Designing a nanobody against a DUF1491 domain protein

The surface this nanobody covers is made of strands, neighbouring loops and one side of a helix, with charged and nonpolar side chains intermixed. It belongs to a DUF1491 domain-containing protein from a Rhodospirillaceae bacterium. All structures and binding effects described here are computed, and none is measured.

Target: MLVVAVLKIKMPDARMPTDIWIQAHVARLSSKGVPVVVLKRGDKNSGIIIVKINRIETGVDIFMQERDLSGNFIWQPALDGRRVEEPEAASFIERQAKYDPDIWIVEIEDREDHSLLEILEM

Starting nanobody: QVQLVESGGGLVQAGGSLRLSCAASGIISSINQMGWYRQAPGKERELVAGISIPRGSTYYADSVKGRFTISRDNAKNTVYLQMNSLKPEDTAVYYCAASENRRNGELYWGQGTQVTVSS

Computed backbone of the complex, before any changes:
């Protein structure tokens, strides 16, 4: 169940404000009955996003947007792609927010072990 | 704005070593990757090595794997490129690069430092 491979998905150029991107995904997921909450708001125009996927019984997967040295955004599995318990997830998230206070943190609950891509494309 | 200052370049004989440094300053809280490009005369600039600032994970071009090591010192906002077993084909201007982790952010470049490997 552990996602080992790096999920390097090119995202569109950073022309869409972060808050608009989040609003659209929150609305879509909510309309499908998927629990989703914004745990931390960041810079509305340009903040990057951490997605915390709470698998409920099996742990937490964390994905983080990164801008690579070629200028593209990718979704990077955090913590070497390991599914972790809540305290370790919280500690990682706290460290990232301290490093960059402008980040957004979104929590999505998923009991069916969907990949991040499957969740974002629902 | 971010400024990148490289140092450590120079002339070295084949088989030798050099260590490049790149110090970042300015508004650096959103920098998430730093790394090195190089450009030899008449060639396009190529990515040599990179490191994630918050996570520490690294990557290397195939041509330098096993010989070059990138590392970071987050307290000094500095990355290093240890270059061992240098070859004449490593001769180039080496540029530090940094990516701003913002959806509308920029790539930043240093001024470059010359590395020359004599045979």
């Amino acid at each position: 169940m552990l996602v080992v491979a790096v999920l390097k998905i090119k995202m569109p150029d950073a022309r869409m404000p972060t808050d608009i991107w989040i609003q659209a995904h929150v609305a879509r997921l909510s309309s499908k009955g998927v629990p989703v909450v914004v745990l931390k708001r960041g810079d509305k125009n340009s903040g990057i996003i951490i997605v915390k996927i709470n698998r409920i019984e099996t742990g937490v997967d964390i994905f983080m947007q990164e801008r690579d040295l070629s200028g593209n955004f990718i979704w990077q599995p955090a913590l070497d792609g390991r599914r972790v318990e809540e305290p370790e997830a919280a500690s990682f998230i706290e460290r990232q927010a301290k490093y960059d206070p402008d980040i957004w943190i979104v929590e999505i609950e998923d009991r069916e072990d969907h990949s991040l891509l499957e969740i974002l494309e629902m | 704005q971010v400024q990148l200052v490289e140092s450590g370049g120079g002339l070295v004989q084949a088989g030798g070593s050099l260590r490049l440094s790149c110090a970042a300053s300015g508004i650096i809280s959103s920098i998430n990757q730093m790394g090195w490009y190089r450009q030899a005369p008449g060639k396009e600039r190529e990515l040599v090595a990179g490191i994630s600032i918050p996570r520490g994970s690294t990557y290397y071009a195939d041509s330098v794997k096993g010989r070059f090591t990138i590392s970071r010192d987050n307290a000094k906002n500095t990355v290093y490129l240890q270059m061992n077993s240098l070859k004449p084909e490593d001769t180039a201007v080496y540029y530090c690069a940094a990516s701003e982790n913002r959806r509308n952010g920029e790539l930043y470049w240093g001024q470059g430092t010359q590395v020359t490997v004599s045979s």

Residues are numbered sequentially along each chain, not by an antibody scheme. Replacements are always in the binder, mostly in its binding loops, CDR1 to CDR3. Each variant is compared with the working design, the best so far, which is initially the starting nanobody.

1. Problem: Is Asn32His/Gly35Pro, in CDR1, predicted to hurt binding? Solution: Yes, predicted binding suffers. Neither the starting nanobody nor this variant docks convincingly, so contacts cannot explain the loss.

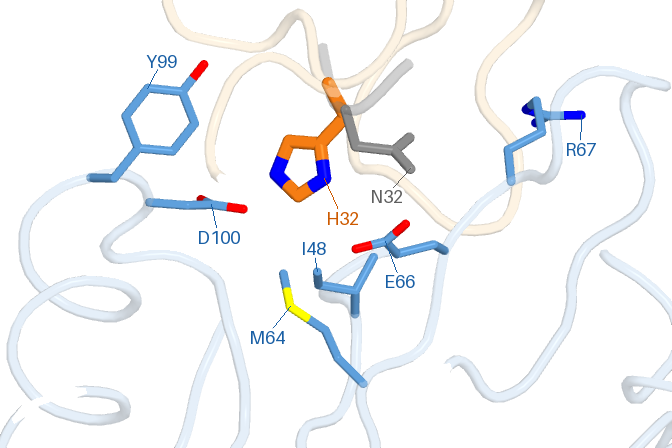
Asn32His near target Glu66, Arg67 and Tyr99, with the old side chain gray, the new one orange and target residues blue. Dashes in these pictures mark polar contacts in a single prediction; a bond that most other predictions lack is treated as absent in the text.

2. Problem: Does Arg55His/Gly105Asp leave predicted affinity intact? Solution: No, it drops. CDR2 gives up a positive charge and CDR3 gains a negative one, but without a reliable binding position neither can be tied to a target partner.

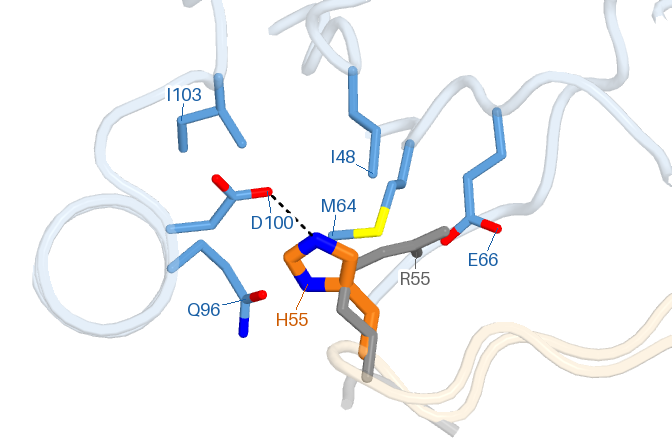
Arg55His near target Met64, Glu66 and Gln96, with the old binder overlaid on the new pose.

3. Problem: Can Gly35Arg/Arg102Lys/Leu107Phe out-bind the working design in the model? Solution: No, it falls short. A bulky charge in CDR1 accompanies two milder CDR3 replacements. Docking remains uncertain and the cause unknown.

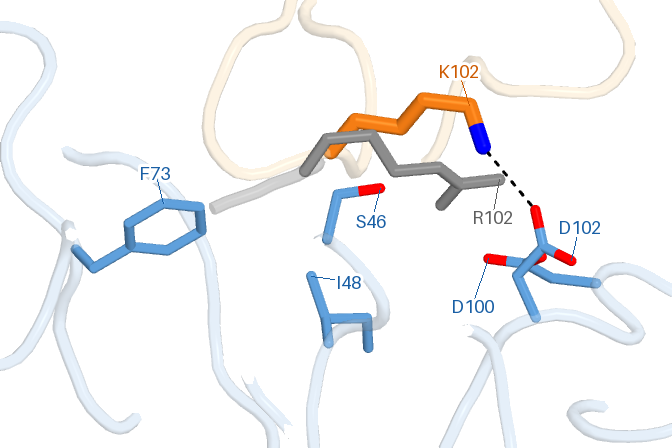
Arg102Lys near target Ser46, Asp100 and Asp102.

4. Problem: Tighter or looser predicted binding after Ser52Gly/Gly105Ser? Solution: Looser. CDR2 loses a hydroxyl and CDR3 gains one, with no dependable interface to interpret.

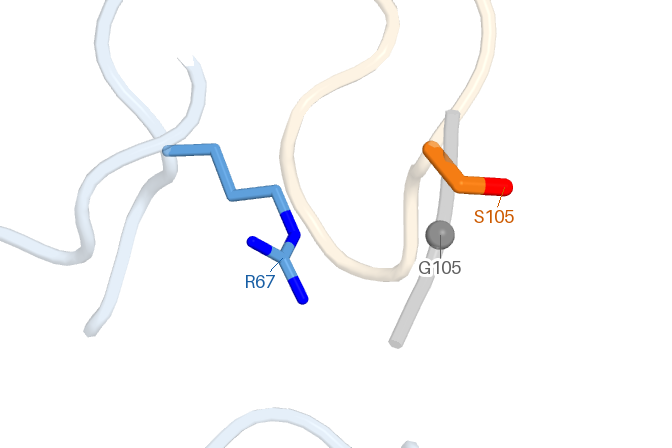
Gly105Ser with target Arg67.

5. Problem: Is Ile31Asn/Asn101Thr/Arg103Ala expected to hurt binding? Solution: No, it is essentially neutral in the model. Contacts do emerge: Asn31 in CDR1 and Thr101 in CDR3 rest against target Ile48, and the backbone of Ala103 hydrogen-bonds to target Arg67. They bring no clear gain, so the starting nanobody stays.

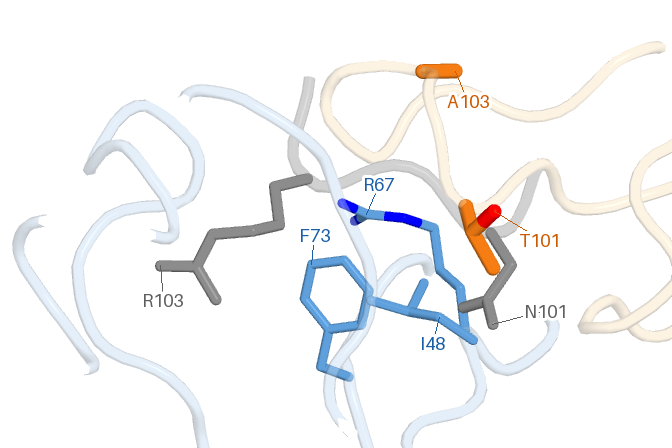
Arg103Ala and Asn101Thr near target Ile48, Arg67 and Phe73, with the old binder overlaid on the new pose.

6. Problem: Does computed affinity survive Pro54Tyr/Arg103Pro intact? Solution: No, it drops. Removing a proline from CDR2 and adding one to CDR3 probably alters both loops' flexibility, but the docking is too doubtful to offer an explanation.

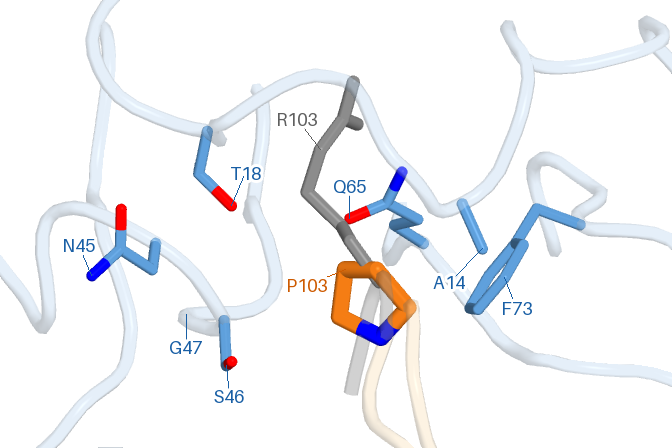
Arg103Pro near target Thr18, Asn45 and Ser46.

7. Problem: Can the Gln33His variant out-bind the working design in the model? Solution: Yes, it can. Where the glutamine had no settled partners, this CDR1 histidine hydrogen-bonds to target Glu66 and lies against Asp68 and Leu69. Its ring offers both a hydrogen-bond donor and a flat packing surface, which plausibly anchors the loop. This becomes the working design.

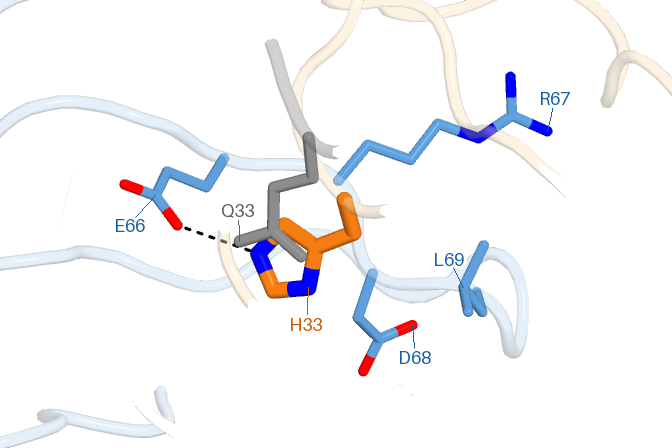
Gln33His with target Glu66, Arg67, Asp68 and Leu69.

8. Problem: Tighter or looser predicted binding after Ser57Asp/Tyr59Pro/Asn101Gln? Solution: Much looser. Previously, Tyr59 in CDR2 hydrogen-bonded to the backbone of target Leu69, Asn101 in CDR3 touched target Ile48, and Ser57 had no consistent partner. Now the binder has no reliable position. Proline cannot supply the tyrosine's bond and may distort the backbone, though any of the three replacements could contribute.

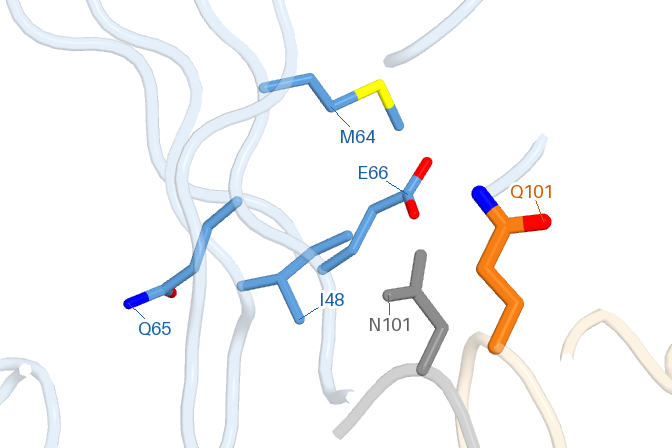
Asn101Gln near target Ile48, Gln65 and Glu66.

9. Problem: Is Pro54Arg/Arg55Phe, in CDR2, predicted to hurt binding? Solution: No, it actually helps in the model. Pro54 only grazed target Glu66, whereas Arg54 reaches Met64 and Tyr99 and hydrogen-bonds to Gln96. Position 55 gives up a salt bridge with target Glu66 and extends its packing from Gln76 to Met64, Glu66 and Ala78. Binder Ser52 gains a hydrogen bond to Glu66 and His33 packs more widely, while binder Ser29, Asn101 and Asn104 lose contacts. Broader coverage seems to outweigh the losses, and both replacements are carried forward.

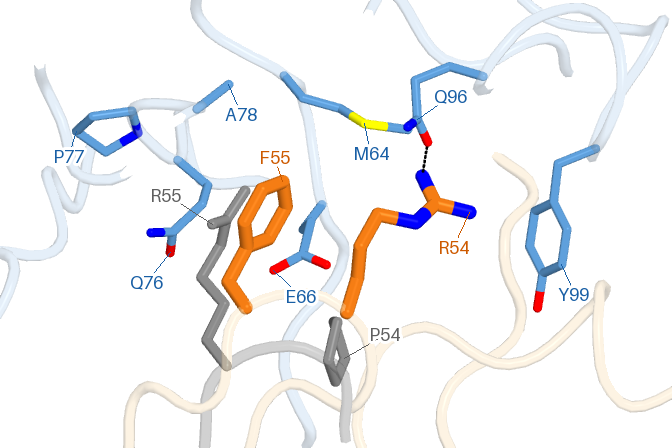
Arg55Phe and Pro54Arg with target Met64, Glu66, Gln76, Gln96 and Tyr99.

10. Problem: Does Gly35Met leave predicted affinity intact? Solution: No, it drops sharply. The glycine, at the end of CDR1, just brushes target Leu69, and with methionine the docking becomes uncertain. There may be little room for a side chain here, consistent with the earlier losses in variants carrying proline or arginine.

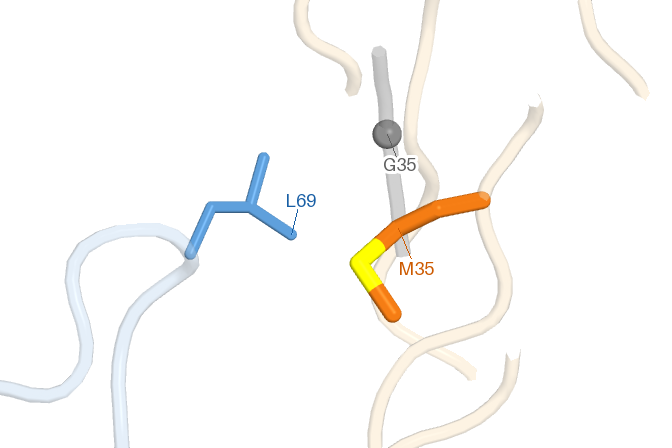
Gly35Met with target Leu69.

11. Problem: Can Asn32Lys out-bind the working design in the model? Solution: No, it falls short. In CDR1, Asn32 lies against target Glu66 and hydrogen-bonds to the backbone of Arg67. Lysine loses that bond and merely skims target Glu66 and Tyr99, while binder residues 54, 55 and 101 also shed contacts. An amide fitted to the backbone appears more useful than a positive charge near the glutamate.

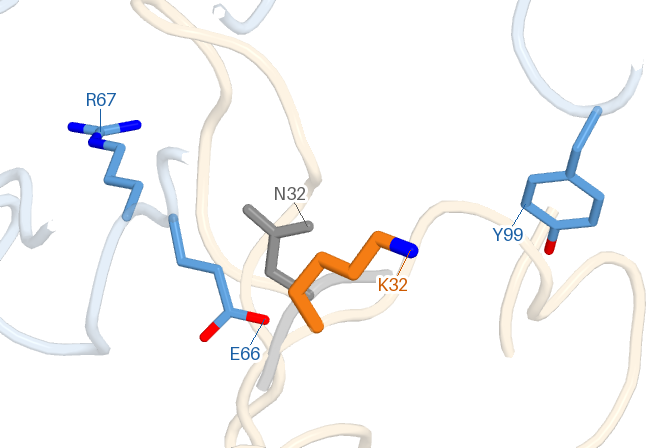
Asn32Lys with target Glu66, Arg67 and Tyr99.

12. Problem: Tighter or looser predicted binding after Phe55Tyr/Ala98Leu/Arg102Ser? Solution: Much looser. Tyr55 keeps target Glu66 and Gln76 but loses Met64 and Ala78. In CDR3, Leu98 hardly meets target Leu69, like the alanine before it, and Ser102 trades the arginine's salt bridges with target Asp100 and Asp102 for glancing contacts. Binder Asn32 also loses its bond to target Arg67. Lost charge pairing and reduced packing are both plausible causes, and this variant cannot separate them.

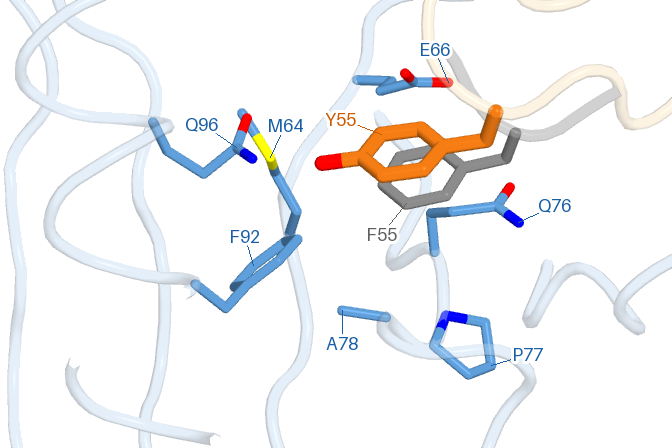
Phe55Tyr with target Met64, Glu66, Gln76 and Ala78.

13. Problem: Is Asn32Gln/Phe55Leu/Asn101Pro expected to hurt binding? Solution: No, predicted binding improves. The longer Gln32 keeps the hydrogen bond to target Arg67's backbone and adds one to Gln65's. Leu55 retains the phenylalanine's partners and adds target Phe92. Pro101 exchanges a hydrogen bond with target Asp100 for packing against Ile48 and Phe73, and its backbone bonds to target Arg67, as binder Glu100's now does. Binder Arg54 loses target Met64, and binder Arg103 loses target Thr18. All three replacements enter the working design and share the credit.

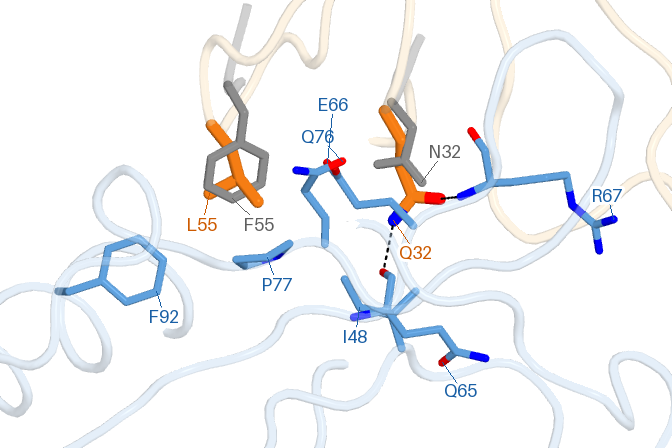
Phe55Leu and Asn32Gln with target Gln65, Glu66, Arg67, Gln76 and Phe92.

14. Problem: Does Pro101Val leave computed affinity intact? Solution: No, it drops. Valine keeps the packing with target Ile48 and Phe73 and the backbone bond to Arg67, so contacts do not explain the result. Proline's ring may help hold CDR3 in shape.

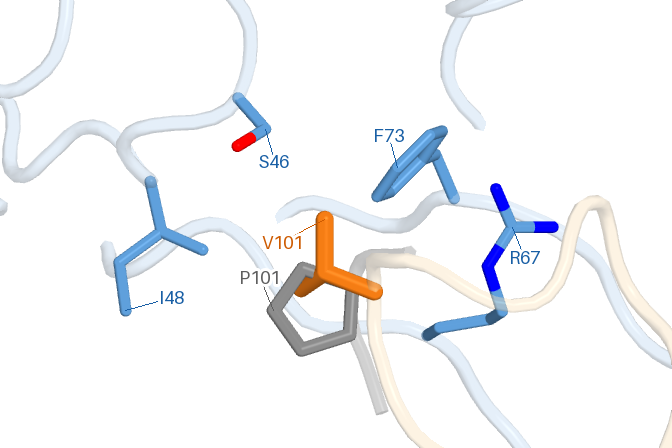
Pro101Val with target Ile48, Arg67 and Phe73.

15. Problem: Can Ser29Phe/Pro101Val out-bind the working design in the model? Solution: No, it falls short. Phe29 in CDR1 rests on target Tyr99, as the serine did. Val101 still meets target Ile48 and Phe73 but loses its backbone bond to Arg67. Valine alone already lowers predicted affinity, and the added aromatic ring does not restore it.

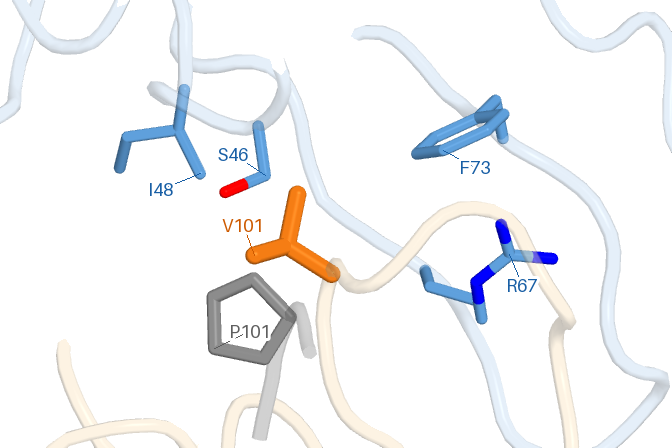
Pro101Val with target Ser46, Ile48, Arg67 and Phe73.

Variant 13 is the best overall, carrying Asn32Gln/Gln33His/Pro54Arg/Arg55Leu/Asn101Pro relative to the start. It is predicted to bind far better, with a confidently modelled interface.

Final nanobody: QVQLVESGGGLVQAGGSLRLSCAASGIISSIQHMGWYRQAPGKERELVAGISIRLGSTYYADSVKGRFTISRDNAKNTVYLQMNSLKPEDTAVYYCAASEPRRNGELYWGQGTQVTVSS

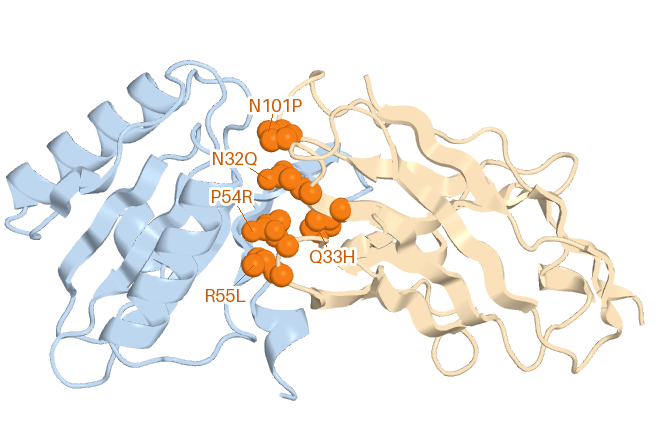
The final complex, with the target pale blue, the binder pale orange and side chains that differ from the start as orange spheres.

What does this target want? The predictions favor a binder built around target Gln65 to Leu69. Histidine at binder position 33, the only replacement shown to improve predicted binding on its own, bonds to target Glu66, as does binder Ser52. An amide at binder position 32 meets the target's backbone, while binder Ser99 and the backbone of residues 100 and 101 hold target Arg67. Target Leu69 takes backbone hydrogen bonds from binder Tyr37 and Tyr59 and packing from binder Leu47 and Leu107.

Around this centre, the favored combination has arginine at 54 reaching target Gln96 and Tyr99, a nonpolar side chain at 55 beside target Met64 and Phe92, and proline at 101 against target Ile48 and Phe73. Arginine at 102 pairs with an acidic residue, target Asp43 in the final model. The predictions argue against enlarging binder Gly35, lysine at 32 and valine at 101. Less directly, since these came with other replacements, they also disfavor proline at 59, tyrosine at 55 and serine at 102.